# Substitutions in a nanobody against S-adenosylmethionine tRNA ribosyltransferase

The target is a bacterial S-adenosylmethionine tRNA ribosyltransferase.

Target sequence: MTTTDDRIAETLLELARSGSLGPSFCPSDAARHLNPDDWRPLLPRVREVAGRLQRDGLIHVTQSGKAVDALSVNGPIRLSRPLH

Starting nanobody, numbered sequentially along the chain: QVQLVESGGGLVQPGGSLRLSCAASGFTISNYLMNWYRQVPGQGLEWVTSIFKSGSTFYADSVKGRFTVSRDNPKSTVSLQMNSLKPEDTGVYYCMAMTLLNTYSRHWGQGTQVTVSS

Here is the predicted structure of the unmutated complex.
């Protein structure tokens, strides 16, 4: 609970809104921002939080360029600011 | 009972300002991500702004620089200062409290109407 879902959500919005990693980024980019030395264990939780934010319209999620539901798909996804 | 009540909506001319308030009862907002959404005529529900419990704020591009969100945790209120209002800002504004702790949960207000028109 120490790397909280609130911290994850805040980091996701920071990366999406700033555009510092380009128009999109992946969950591992966010995980590395949160814990550079041990980021892999964070990946499932980062993906879960991204999916929750997506369902409330705060973040956009794609896979192979196509809009997807982050909580329903497997494999790599891209995260970005909402289209509108 | 958990409740969010928005207030402060009304009719304003383009270029004008309004200040919206969202009052929480039955809970305190200190551990919640607080959000404003709006329902614009002919469009879906649109995210406007968020303020985290840390105080960090985020804004949709369409309102950035014109709107300012703030929170007063002891009073369980969130405010939205809306300046330089445009006709496209017309809509019903909803406050939403979200927690990501353990279980995902959301609480929505009933909305307050904002009309920007001559």

All structures and outcomes here are computed predictions, not measurements, and real binding may differ.

## F58Q and L101Y

If we introduce F58Q and L101Y, should we expect the binder to improve?

Result: No, expect a steep decline. In the parent (the best design so far), CDR2 residue Phe58 lies against target Glu10, Leu13, Glu14 and Arg17, while Leu101 in CDR3 grazes target Asp6. The variant cannot be placed reliably, perhaps because polar glutamine cannot replace the ring's broad surface.

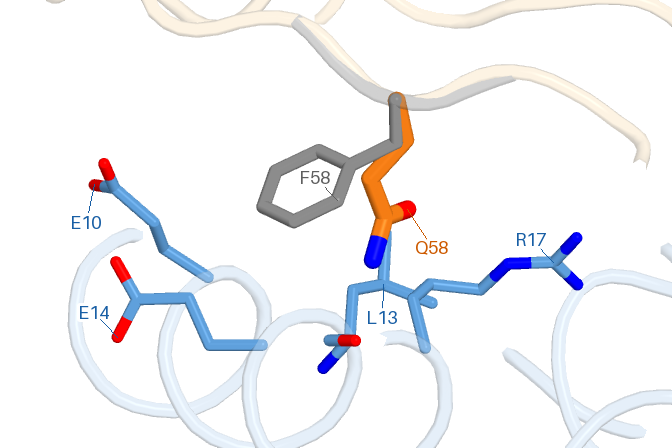
F58Q overlaid on the parent complex, with the old side chain gray, the new one orange, and target Glu10, Leu13, Glu14 and Arg17 blue. Throughout, dashed lines are the polar contacts of just the one model drawn; the text follows the consensus of the predictions, so the two can differ.

## F58D and M96L

Is the F58D and M96L variant expected to keep, gain or lose binding?

Result: It is likely to lose a great deal. No dependable complex emerges. Aspartate would bring negative charge near target Glu10 and Glu14, and replacing CDR3's Met96 may disturb its contact with target Asp56.

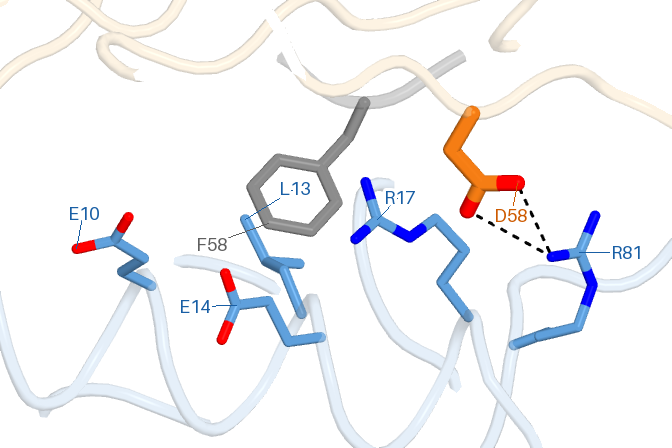
F58D with target Glu10, Leu13, Glu14, Arg17 and Arg81.

## S50F and S56F

Judge the S50F and S56F variant: does predicted binding drop?

Result: Yes, it is expected to drop sharply. In the parent's CDR2, Ser50 brushes target Leu58 and Ser56 hydrogen-bonds to target Glu10. Phenylalanine cannot make that bond, and two rings may crowd the interface, though the variant's placement is uncertain.

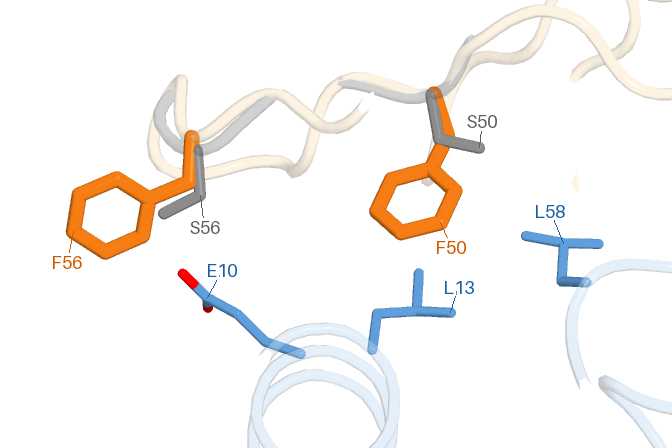
S50F and S56F overlaid on the parent complex, with target Glu10, Leu13 and Leu58.

## F58I and Y104H

In what direction, if any, would F58I and Y104H move predicted binding?

Result: Far downward, by prediction. Isoleucine is hydrophobic but lacks Phe58's flat face. Histidine may not reach as far as CDR3's Tyr104, which rests on target Arg52 and hydrogen-bonds to Asp56. Without a trustworthy complex, both explanations are tentative.

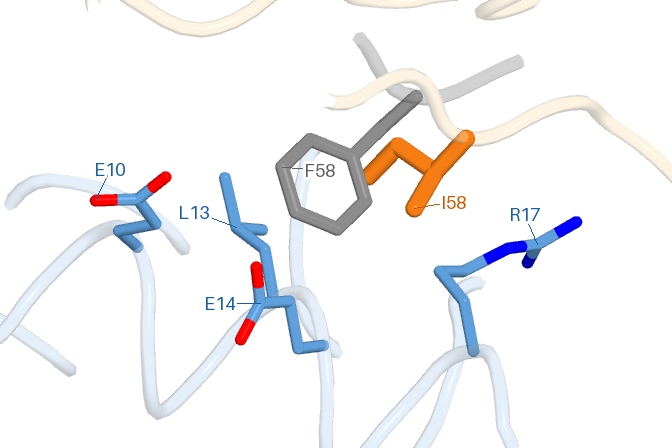
F58I with target Glu10, Leu13, Glu14 and Arg17.

## F58Y and R106T

Would the F58Y and R106T variant be predicted to bind more weakly than the parent, or more strongly?

Result: Much more weakly, most likely. Tyr58 hydrogen-bonds to target Glu14 but leaves Glu10 and Leu13, while neutral Thr106 in CDR3 gives up the salt bridge to target Asp56. The binder shifts, and its framework Tyr37 also loses that aspartate.

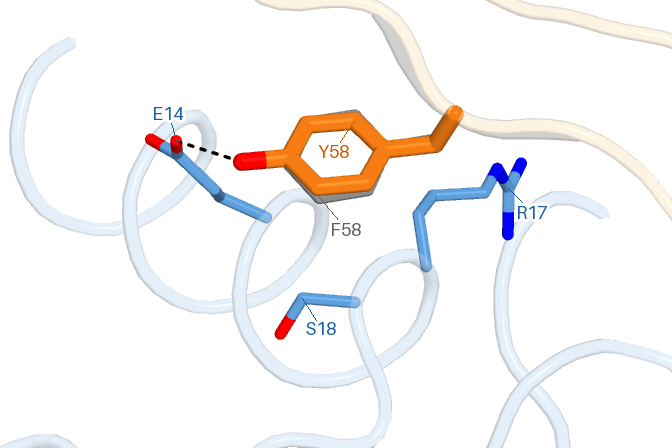
F58Y with target Glu14, Arg17 and Ser18, the parent overlaid on the variant complex.

## L100K and L101W

If we introduce L100K and L101W, should we expect an improvement?

Result: No, expect a large decline. In CDR3, Trp101 reaches target Asp5 and Arg52, but Lys100 loses leucine's contact with Asp5 despite its complementary charge. Binder Tyr59 and Asp61 both lose bonds to target Arg17, which may outweigh the tryptophan's gains.

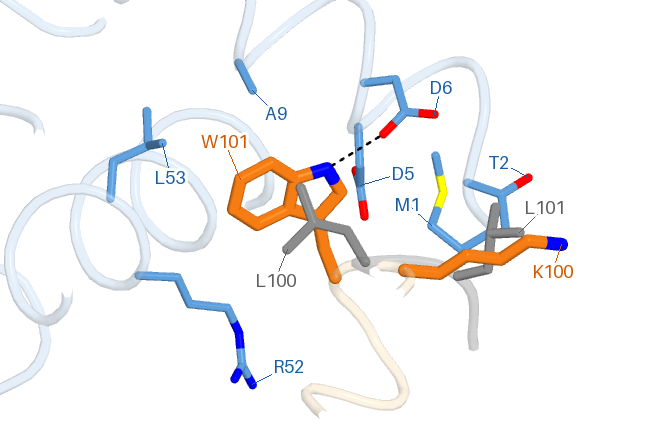
L100K and L101W with target Asp5, Asp6 and Arg52, the parent overlaid on the variant complex.

## S50D and F58Y

Is the S50D and F58Y variant expected to keep, gain or lose binding?

Result: It is predicted to lose heavily. Asp50 forms a salt bridge with target Arg17, but Tyr58 again leaves target Glu10 and Leu13. The binder moves, parting its Tyr37 from target Asp56 and its Trp47 from target Leu58. The new charge pair apparently cannot compensate.

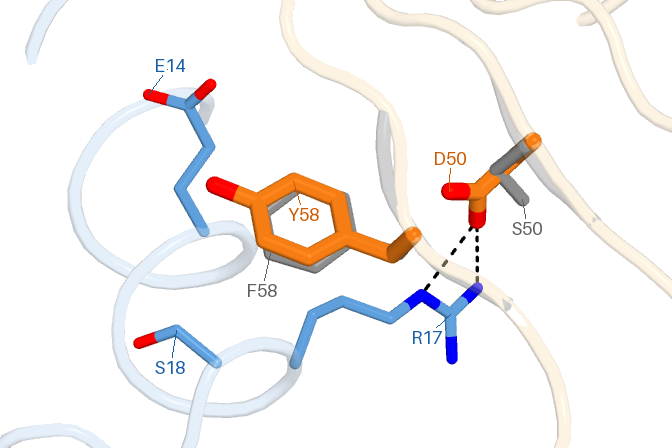
S50D and F58Y with target Glu14, Arg17 and Ser18, the parent overlaid on the variant complex.

## Y59N and L100V

Judge the Y59N and L100V variant: does modelled binding drop?

Result: Yes, a large drop is predicted. Val100 still meets target Asp5, but Asn59 in CDR2 loses the backbone hydrogen bond to target Arg17, whose salt bridge with binder Asp61 also goes. The Tyr59 side chain may help position this stretch of backbone.

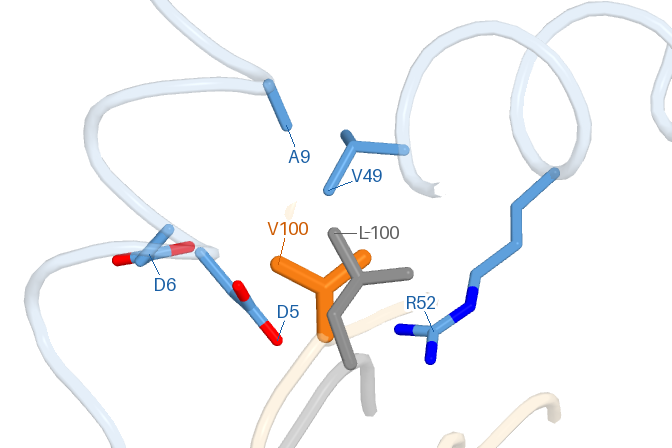
L100V with target Asp5, Asp6, Ala9, Val49 and Arg52.

## T99I and L101D

In what direction, if any, would T99I and L101D move computed binding?

Result: Upward, by prediction, and this variant becomes the parent. CDR3 position 99 has no stable target contact before or after, and position 101 merely trades a faint touch on target Asp6 for one on Asp5. Binder Arg106 adds packing against target Asp56, but the contacts do not clearly explain the gain.

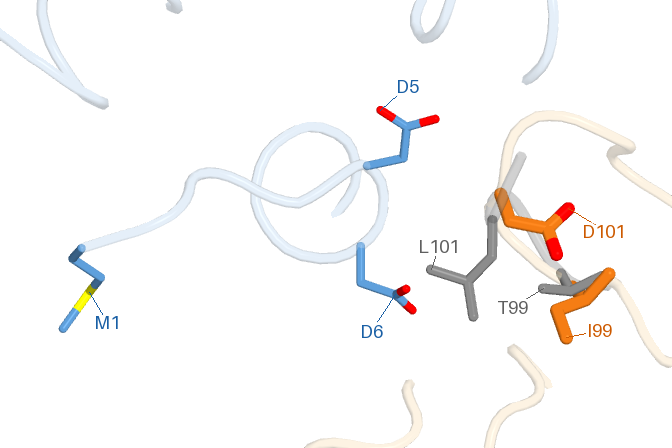
T99I and L101D with target Met1, Asp5 and Asp6.

## L33F and Y104D

Would the L33F and Y104D variant be expected to bind more weakly than the parent, or more strongly?

Result: More weakly, most likely. Phe33 in CDR1 gains contact with target Leu58, and Asp104 replaces tyrosine's packing on target Arg52 with a salt bridge. However, binder Met98 and Arg106 lose packing against target Asp56, possibly the greater cost.

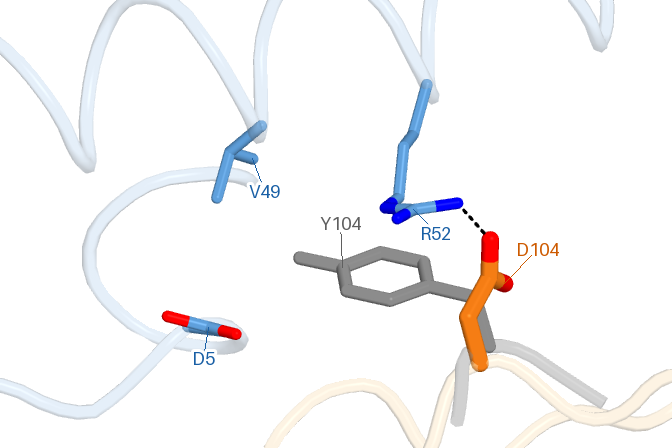
Y104D with target Asp5, Val49 and Arg52.

## N35Y and Y104W

If we introduce N35Y and Y104W, should we expect the binder to improve?

Result: No, expect a severe decline. In the parent, CDR1's Asn35 skims target Leu58 and Tyr104 leans on target Arg52. Both replacements are larger and may not fit, but the modelled complex is too uncertain to tell.

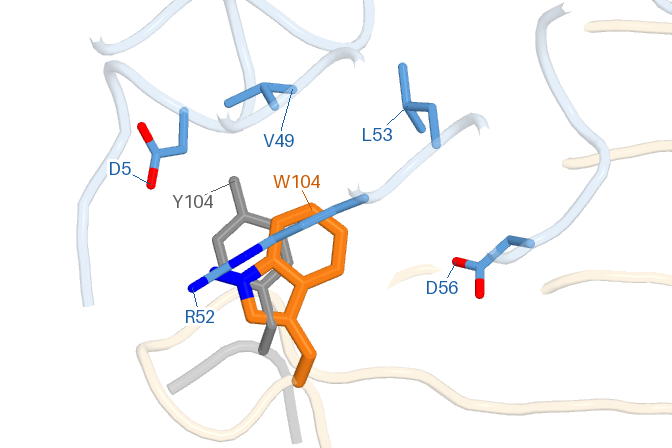
Y104W with target Asp5, Val49, Arg52, Leu53 and Asp56.

## F58Y and T103N

Is the F58Y and T103N variant expected to keep, gain or lose binding?

Result: It is likely to lose a great deal. Asn103 in CDR3 gives up only a light touch on target Arg52. Tyr58 once more loses target Leu13, and binder Asp61 loses its salt bridge to target Arg17. Poor outcomes with three different partners suggest that the added hydroxyl suits this site badly.

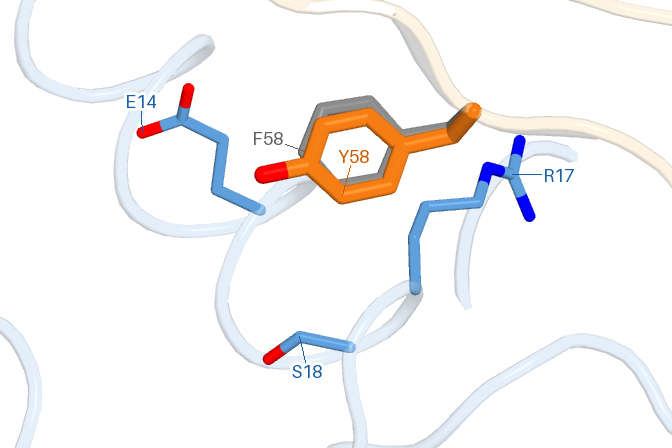
F58Y with target Glu14, Arg17 and Ser18, the parent overlaid on the variant complex.

## L100V and R106T

Judge the L100V and R106T variant: does modelled binding drop?

Result: Yes, it is predicted to drop. Val100 exchanges target Asp5 and Asp6 for Ala9 and a backbone hydrogen bond to Arg52. Short, uncharged Thr106 hardly reaches target Asp56, so the missing salt bridge is a plausible cause.

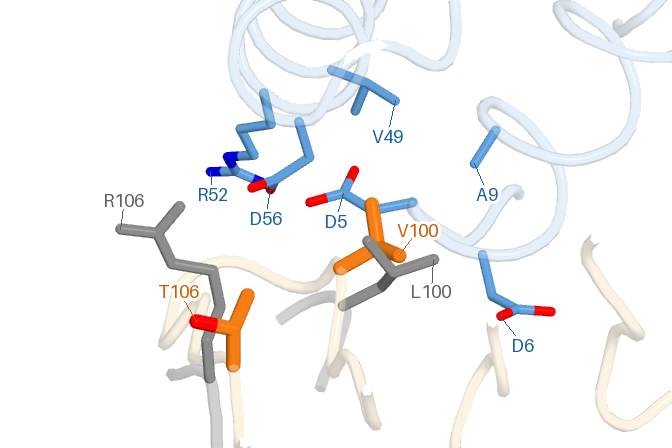
L100V and R106T with target Asp5, Asp6, Ala9, Arg52 and Asp56.

## N35F and Y104F

In what direction, if any, would N35F and Y104F be expected to move binding?

Result: Steeply downward, by prediction. The variant has no convincing placement. Phe104 retains the ring that meets target Arg52 in the parent, so suspicion falls on bulk at binder position 35, beside target Leu58, although neither substitution is tested alone.

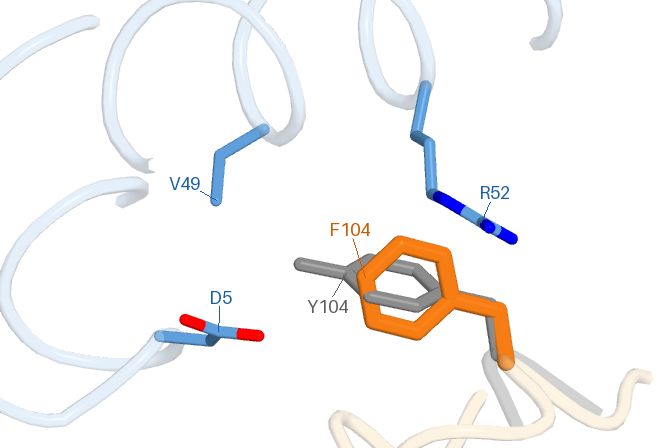
Y104F overlaid on the parent complex, with target Asp5, Val49 and Arg52.

## F52Y and K53L

Would the F52Y and K53L variant be predicted to bind more weakly than the parent, or more strongly?

Result: Far more weakly, most likely. In the parent's CDR2, Phe52 covers target Ala9, Glu10 and Leu13, and Lys53 forms a salt bridge with target Asp6. Adding a hydroxyl at a largely nonpolar patch and removing the charge could both hurt, but the new contacts cannot be reliably modelled.

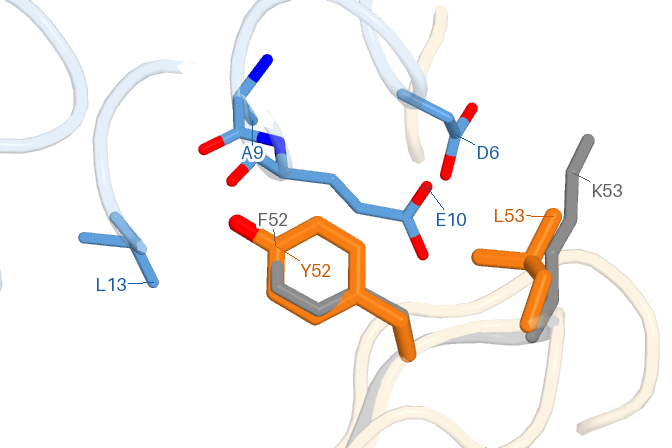
F52Y and K53L overlaid on the parent complex, with target Asp6, Ala9, Glu10 and Leu13.

## S56N and T103P

If we introduce S56N and T103P, should we expect the binder to improve?

Result: Yes, improvement is expected, and this variant becomes the parent. Where Ser56 hydrogen-bonds only to target Glu10, asparagine's longer amide reaches Glu14 too. Pro103 makes no lasting contact but may stiffen CDR3, so either substitution could contribute. Binder Thr57 takes over from Tyr59 in bonding to target Arg17, while binder Lys53 releases target Asp6.

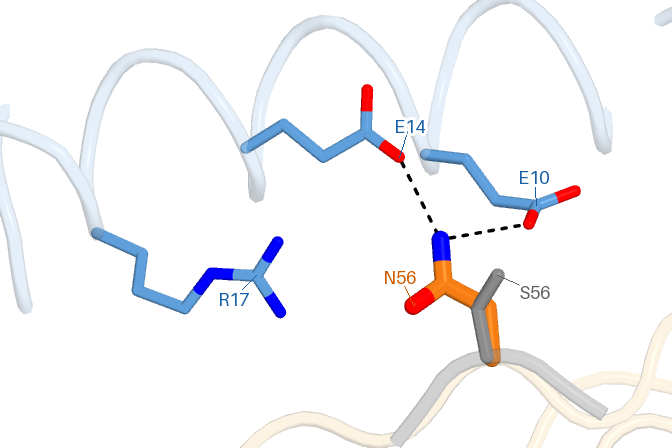
S56N with target Glu10, Glu14 and Arg17.

## T57I and D101L

Is the T57I and D101L variant predicted to keep, gain or lose binding?

Result: A large loss is expected. Leu101 removes a like charge near target Asp5 and nestles against Asp5, Ala9, Val49, Arg52 and Leu53. Yet Ile57 in CDR2 loses the backbone bond to target Arg17, and the binder shifts, shedding contacts at its Tyr37 and Trp47. Local packing seems to come at the expense of overall fit.

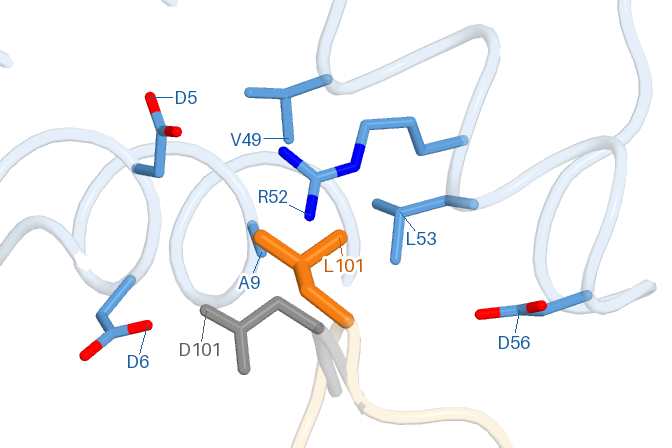
D101L with target Asp5, Ala9, Val49, Arg52 and Leu53, the parent overlaid on the variant complex.

## N56S and D101L

Judge the N56S and D101L variant: does computed binding drop?

Result: Yes, a drop is predicted. Leu101 contacts target Asp5, Arg45, Glu48, Val49 and Arg52, but Ser56 only rests against target Glu10, without asparagine's hydrogen bonds to Glu10 and Glu14. Those bonds may be worth more than leucine's contact with a mostly charged surface.

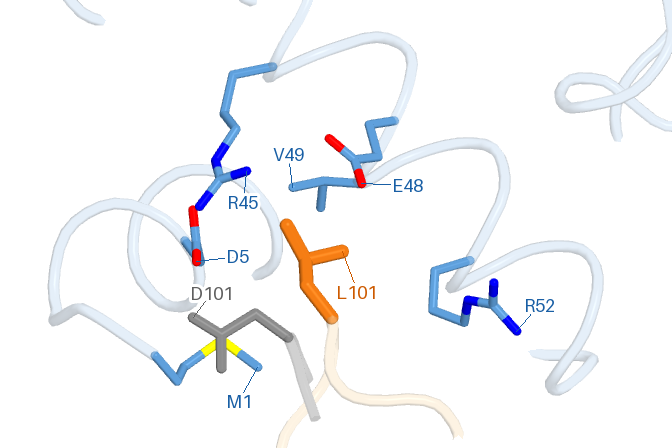
D101L with target Asp5, Arg45, Glu48, Val49 and Arg52.

## The resulting design

The best design carries S56N, T99I, L101D and T103P, and is predicted to be far better than the start.

Final sequence: QVQLVESGGGLVQPGGSLRLSCAASGFTISNYLMNWYRQVPGQGLEWVTSIFKSGNTFYADSVKGRFTVSRDNPKSTVSLQMNSLKPEDTGVYYCMAMILDNPYSRHWGQGTQVTVSS

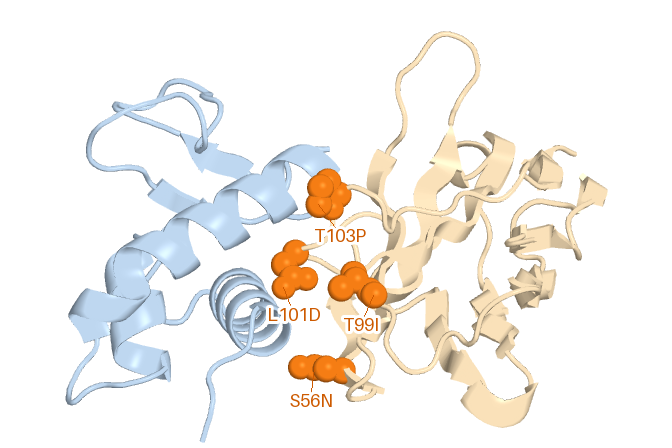
The final complex, with the target pale blue, the binder pale orange and the side chains that differ from the start as orange spheres.

## What this target wants from a binder

The predictions favor phenylalanines at binder positions 52 and 58, against the target helix around Leu13. Beside them, they favor neutral hydrogen-bond donors: binder Ser54 for target Glu10, and binder Asn56 for both Glu10 and Glu14. The backbone of binder Thr57 holds target Arg17.

Around target Asp56, the favored set is binder Tyr37 for a hydrogen bond to its backbone, Met98 for packing and Arg106 for positive charge. In the framework, aromatic Trp47 covers target Gly57, Leu58 and Pro82, and acidic Asp61 pairs with target Arg81. In CDR3, Leu100 meets target Asp5, and designs with Asp101 fare better than their leucine counterparts despite the nearby like charge, though always alongside another change.

Because every variant pairs two substitutions, individual effects remain inferences. The predictions argue against replacing binder Phe58, even with tyrosine, removing the charge at 106, or placing aromatic bulk at 35 or at 50 and 56 together. They also disfavor new contacts gained while the hold on target Arg17 or Asp56 loosens.